# Nanobody design against the S1 motif domain of initiation factor 2 alpha

The target is the S1 motif domain of translation initiation factor 2 subunit alpha from Aeropyrum pernix.

Target sequence: GEIVVGTVQEVHDYGAYLILDEYGGVRAFLPWSEIASRAVRNIHAVLKPRQKVVVKVIRVYKKRGQVDVSLK

Starting nanobody, numbered sequentially along the chain: EVQLVESGGGLVQPGGSLRLSCAASGRTSSIDNVGWFRQAPGQEREFVALIRWDDGRTDYSDSAKGRFTISRDNAKNTVYLQMNSLKPEDTGVYFCAAIIWDRTPKPYWGQGTQVTVSS

Predicted structure:
């Protein structure tokens, strides 16, 4: 549930890869289903590489040092 | 360092079903996500379904949702795509990709398996 700032690394049709600005650059994956809330049909129109976005941490994968995040 | 082999493609009539398999070998413990993608002639490769390697959470494209199911057999390092209610529009080469994220996400692609939906 933590709210953090991430920097978009790559944007794909299935989701986006971010680096969280805090915590030494934690890798974060933003799944497709966690982006759209108002009929977003083109993820590339909403997110761009190097963009800073506010996201919510929804799952932690400690053994990989990764998290999943949401724009919800 | 990760090798993927797709299988299970074929010719099927509209309304039919197929189950595709994607067998992973090599450094499979490093995989973050596995996805299925498809490409019709003259079209860009498009996302179909994704599965999170660690916990099996899934996500689907709009065209696949409700008809296709991605799953994983952890014991065999194999990911499946169960495709139901197939339509001619589903015709194409289906690829699996394992995505490993060290510094940047890097996809490892299989060779693809042909799915043809036709009377």
């Amino acid at each position: 549930g933590e709210i953090v700032v991430g920097t978009v690394q790559e944007v794909h049709d299935y989701g986006a890869y971010l680096i969280l600005d805090e915590y030494g650059g934690v890798r974060a994956f933003l799944p497709w289903s966690e982006i759209a809330s108002r009929a977003v049909r083109n993820i590339h129109a909403v997110l761009k590489p190097r963009q800073k976005v506010v996201v919510k941490v929804i799952r932690v994968y400690k053994k990989r040092g990764q998290v999943d995040v949401s724009l919800k | 360092e990760v090798q993927l082999v797709e299988s299970g493609g074929g010719l099927v009539q509209p309304g039919g079903s197929l189950r595709l398999s994607c067998a992973a070998s090599g450094r499979t413990s490093s995989i973050d996500n596995v996805g299925w993608f498809r490409q019709a002639p003259g079209q860009e490769r498009e996302f179909v379904a994704l599965i999170r390697w660690d916990d099996g959470r899934t996500d689907y494209s709009d065209s696949a949702k409700g008809r296709f199911t991605i799953s994983r057999d952890n014991a065999k390092n194999t990911v499946y795509l169960q495709m139901n209610s197939l339509k001619p529009e589903d015709t194409g080469v289906y690829f699996c990709a394992a995505i490993i994220w060290d510094r940047t996400p890097k996809p490892y692609w299989g060779q693809g398996t042909q799915v043809t939906v036709s009377s």

Every structure and outcome described here comes from computational prediction, and none has been measured.

## Across the three binding loops

The first variant, D59H + W101A, is far inferior to the starting design by the score. In CDR2, D59 hydrogen-bonds to target S33 and the backbone of target W32. In CDR3, W101 lies against target Y17, R27 and A28 and hydrogen-bonds to target Q9. With both replaced, no reliable pose emerges. Losing the broad indole ring is a plausible cause, but the two effects cannot be separated.

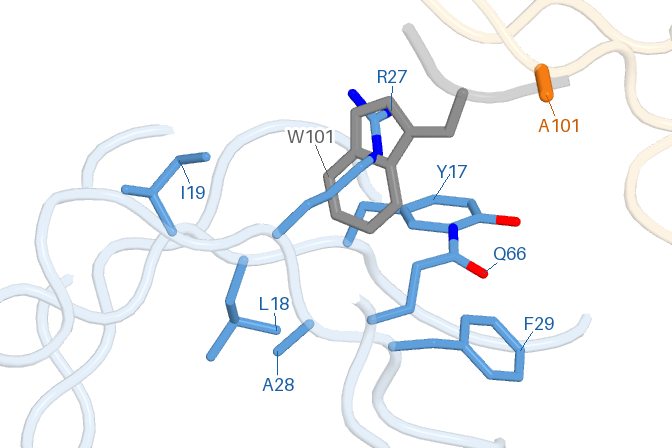
W101A near target Y17, R27 and A28, with the old side chain gray, the new one orange and target residues blue. These views use one predicted model apiece and draw its polar contacts as dashes; the discussion ignores those that don't recur across predictions.

P107L, in CDR3, is also far inferior by the score. The proline has no stable contact with the target, yet the leucine variant cannot be placed with confidence. The contacts do not explain this.

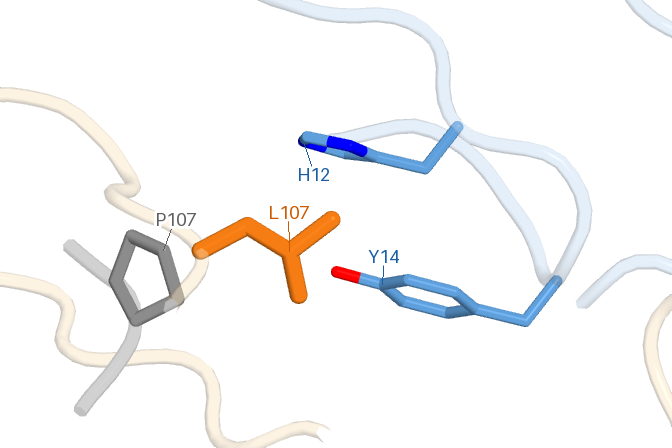
P107L beside target H12 and Y14.

By the score, the CDR1 replacement N33M is superior, and it becomes the working design. The asparagine only grazes target Y17 and F29, whereas methionine packs against both. A longer, flexible, nonpolar side chain probably suits this aromatic pair better than a short amide.

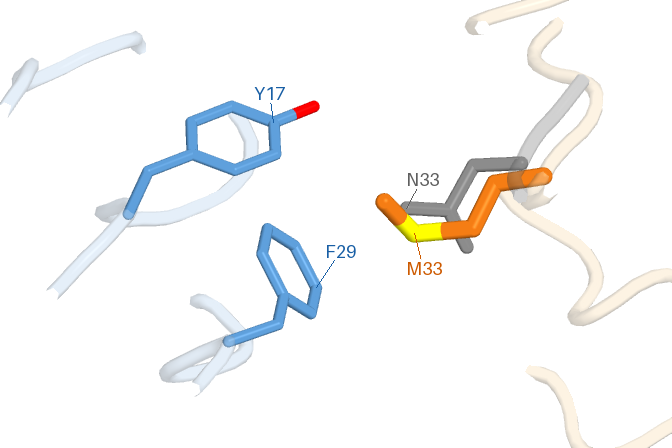
N33M with target Y17 and F29.

Adding S29N + P107L gives a variant superior by the score, and both replacements are kept. Binder position 29, in CDR1, retains its backbone hydrogen bond to target R64, while L107 now brushes target H12 and Y14. These small changes hardly explain the gain. Since P107L alone fared badly in the starting design, its effect may depend on N29 or M33 elsewhere in the binder.

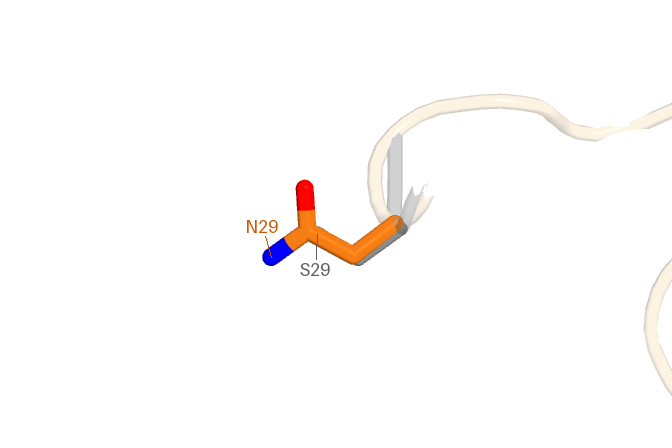
S29N, with no target residue close enough to be drawn.

## CDR1 and CDR2 around target R59 to Q66

D32L proves far inferior to the working design by the score. This CDR1 aspartate forms a salt bridge with target R64 and a hydrogen bond with target Q66. Leucine is similar in shape but can make neither, which likely explains why the prediction finds no convincing pose.

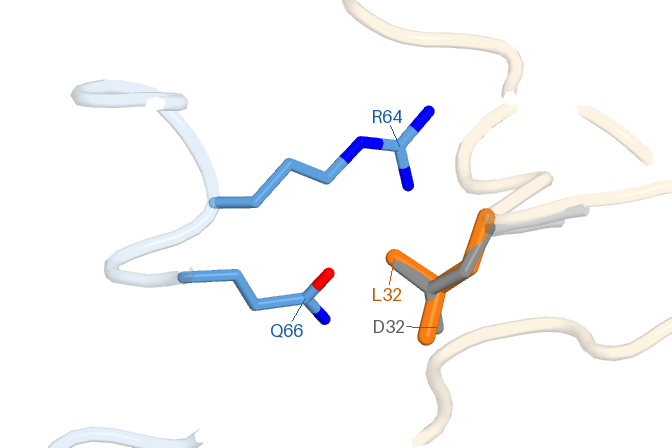
D32L near target R64 and Q66, with the variant laid onto the earlier design's pose.

In CDR2, D55E is about level by the score and is not adopted. Glutamate still rests against target Y61 but drops the aspartate's hydrogen bond to it. Nearby, binder D59 loses some contact with target W32 and S33, while binder D62 gains contact with that tryptophan. The hydrogen bond from position 55 appears dispensable.

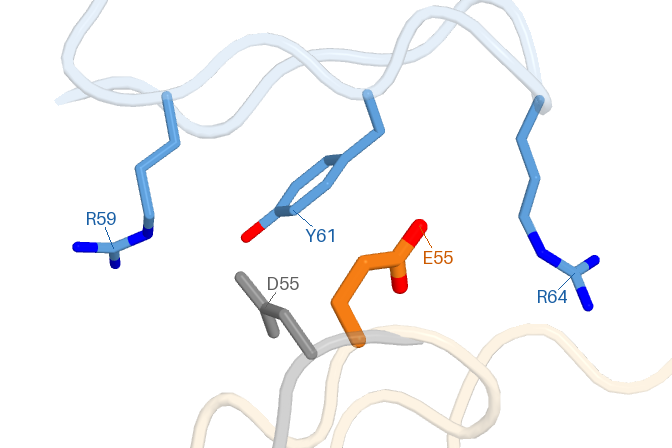
D55E among target R59, Y61 and R64.

The CDR2 pair D55F + R57L is superior by the score and joins the working design. Binder R57 puts a positive charge close to target R59. Leucine removes that charge, keeps the packing and also reaches target F29 and P31, while binder G56 gains a backbone hydrogen bond to target R59. F55 gives up the hydrogen bond to target Y61 and scarcely meets its ring. The contacts suggest relieved repulsion and added packing at position 57, though neither replacement is tested alone.

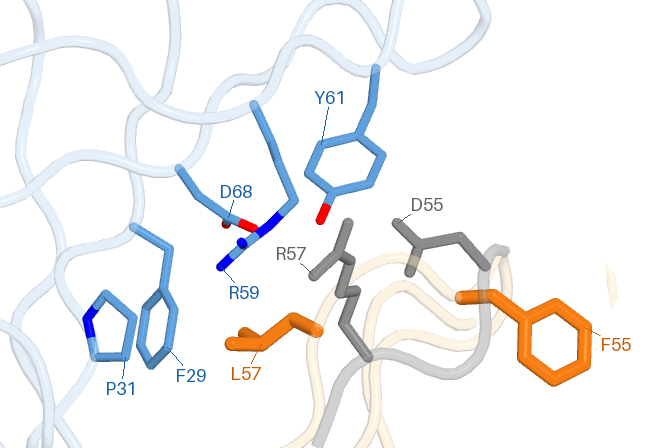
D55F + R57L with target F29, P31, R59 and Y61.

## CDR3 at the target's tyrosines

I99S leaves the binder far inferior by the score. The isoleucine sits against target Y14 and Y17, whereas serine manages only a glancing contact with the latter. Farther away, the salt bridges from binder D32 to target R64 and from binder D62 to target R41 disappear. Nonpolar bulk against these rings may help seat the whole nanobody.

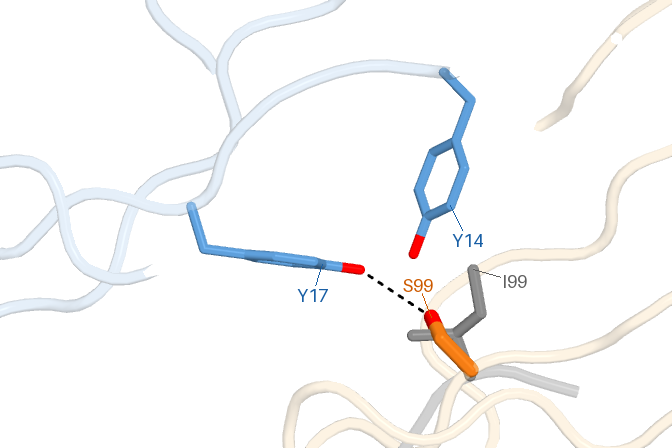
I99S beside target Y14 and Y17.

## The CDR2 surface and its flanking loops

By the score, R52V + D59S is far inferior. Binder R52 lies against target Y61, hydrogen-bonds to target Q66 and forms a salt bridge with target D68; valine keeps only the first contact. Of the interactions made by binder D59, serine preserves just the bond to the backbone of target S33. Both replacements thin the polar network, so either could contribute.

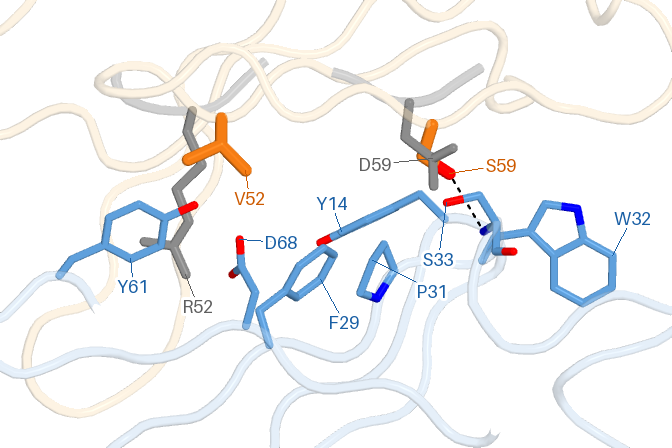
R52V + D59S with target W32, S33, Y61 and D68.

The single replacement G56V is inferior by the score. The glycine's backbone hydrogen bond to target R59 goes, valine finds no lasting contact in return, and neighboring binder L57 leaves target F29. Glycine may allow a CDR2 backbone shape that a branched residue resists.

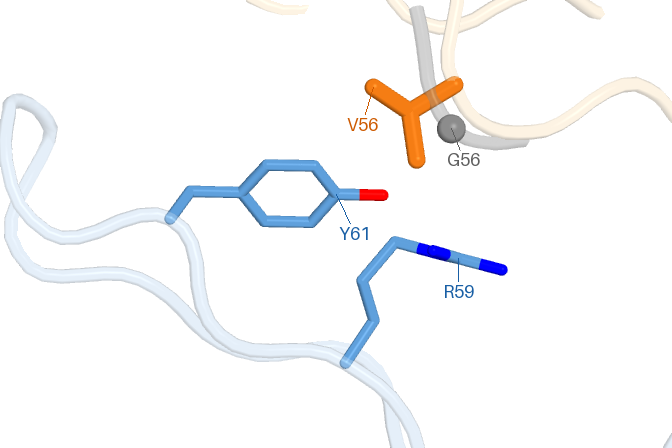
G56V near target R59 and Y61.

I31L + L57S also comes out inferior by the score. In CDR1, position 31 keeps its backbone hydrogen bond to target R64. Serine at 57 still meets target R59 and adds a hydrogen bond to target Y61, but loses the leucine's packing against target F29 and P31. The new bond may not repay that nonpolar contact, although I31L could share the blame.

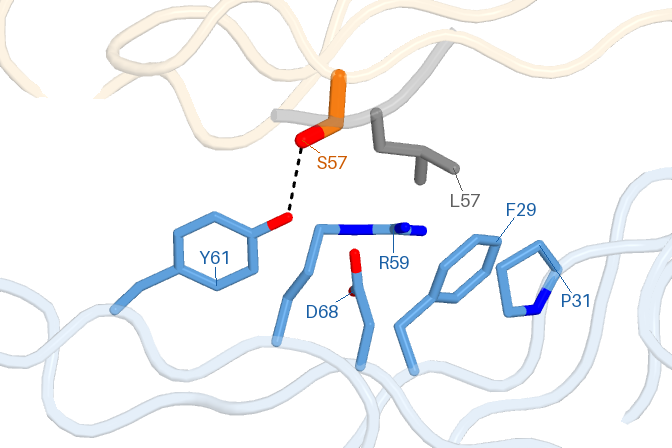
L57S with target F29, P31, R59 and Y61.

With G56S + R103D, the variant is inferior by the score. Serine trades the backbone bond to target R59 for packing and a hydrogen bond with target Y61. In CDR3, aspartate loses the arginine's backbone bond to target Q9, and CDR1 sheds contacts with target Y17, R64 and Q66. This fits a preference for glycine at 56 without isolating it.

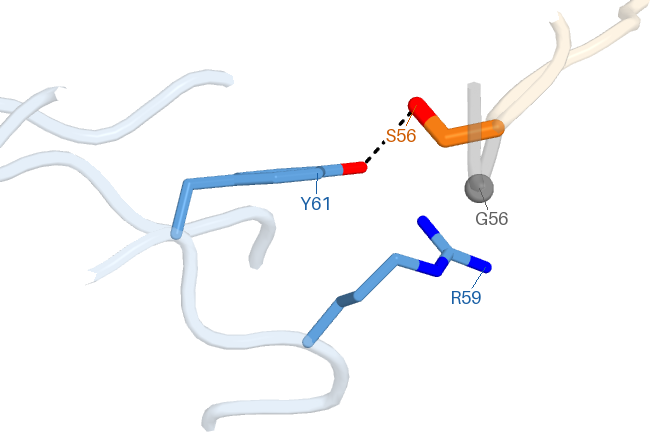
G56S beside target R59 and Y61.

D54T + L107D is far inferior by the score. The CDR2 aspartate forms a salt bridge with target R64, which threonine hardly reaches, and binder N29, I31 and D32 lose their bonds to the same arginine. Position 107 stays marginal, now skimming only target Y14. Disruption around target R64 seems the likelier cause, but the new charge at 107 may matter too.

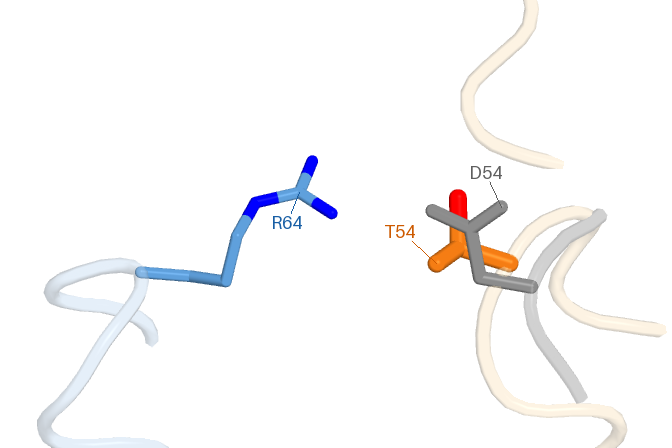
D54T at target R64, with the old binder laid onto the new pose.

## Polar contacts and the CDR3 edge

The variant D32E + R103P is inferior by the score. The longer glutamate keeps the hydrogen bond to target Q66 and still touches target R64, but its salt bridge moves to target R27. Proline, which has no backbone NH, loses the bond from position 103 to target Q9, and binder W101 loses its own bond to that glutamine. Conserving a charge need not conserve its partner, though either replacement could account for the decline.

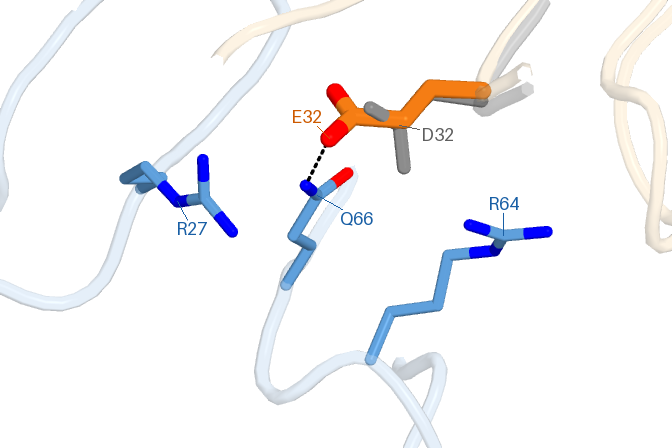
D32E among target R27, R64 and Q66.

Judged by the score, R52Y + R103S is far inferior. Tyrosine packs against target F29, Y61 and D68 and hydrogen-bonds to the last, but lacks the arginine's salt bridge and its bond to target Q66. Serine at 103 preserves the backbone bond to target Q9, so suspicion falls mainly on position 52, where aromatic packing seems a poor substitute for those polar contacts.

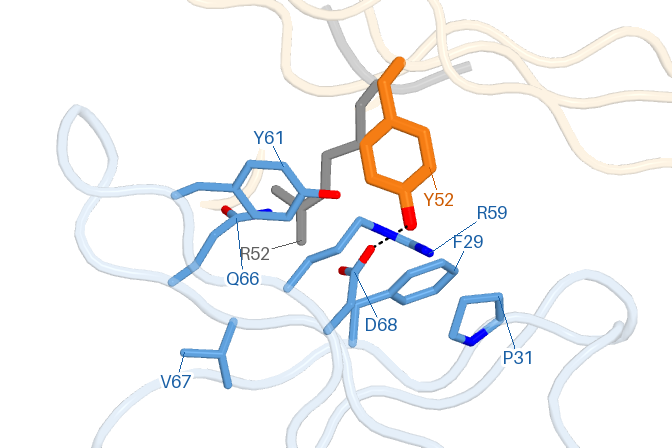
R52Y with target F29, Y61, Q66 and D68.

D59T is roughly equivalent by the score, and the working design keeps its aspartate. Threonine loses the bond to the backbone of target W32, but still hydrogen-bonds to both the side chain and backbone of target S33 and adds packing against target P31. Hydrogen bonding appears to matter more here than negative charge.

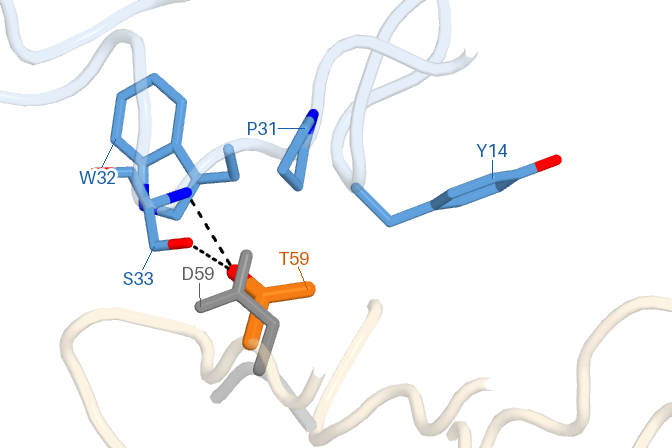
D59T near target P31, W32 and S33.

R52K + W101V is far inferior by the score. Lysine keeps the contact with target Y61 and the salt bridge to target D68, but not the hydrogen bond to target Q66. Valine holds only target Y17, giving up the tryptophan's contacts with target Q9, R27 and A28. Each preserves a general property, charge or hydrophobicity, while losing specific interactions, and their shares of the loss are unknown.

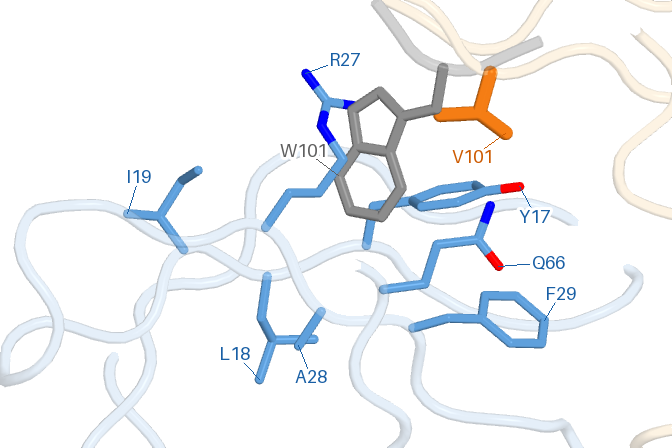
W101V with target Y17, R27 and A28.

## The whole interface

The best design carries S29N + N33M + D55F + R57L + P107L. It is far superior to the start by the score, and its interface is predicted with confidence.

Final sequence: EVQLVESGGGLVQPGGSLRLSCAASGRTNSIDMVGWFRQAPGQEREFVALIRWDFGLTDYSDSAKGRFTISRDNAKNTVYLQMNSLKPEDTGVYFCAAIIWDRTPKLYWGQGTQVTVSS

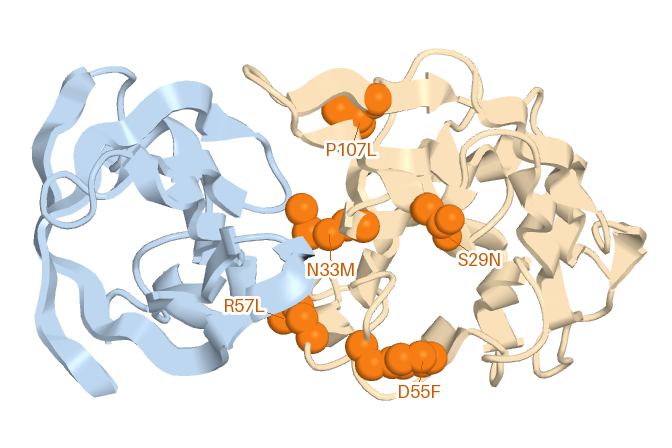
The final complex, with the target pale blue, the binder pale orange and side chains that differ from the start as orange spheres.

The predictions favor nonpolar side chains over the target's exposed rings: methionine at binder position 33 against target Y17 and F29, and isoleucine at 99 against target Y14 and Y17. Both are supported by single replacements. Paired replacements also point to leucine at 57, against target F29 and P31, and to tryptophan at 101. The binder's framework residues F37, F47 and L50 cover target Y14 but remain untested.

Around this patch, the predictions favor well-matched polar partners: binder aspartates at 32 and probably 54 for target R64, and probably arginine at 52 to span target Q66 and D68. Glycine is preferred at binder position 56, while 59 accepts aspartate or threonine, and 55 appears tolerant.

For better predicted binding, avoid a small polar residue at 99, a nonpolar one at 32 and a side chain at 56. A positive charge facing target R59 also looks unfavorable, as does trading the several contacts of binder R52 or W101 for a residue that merely shares its charge or hydrophobicity.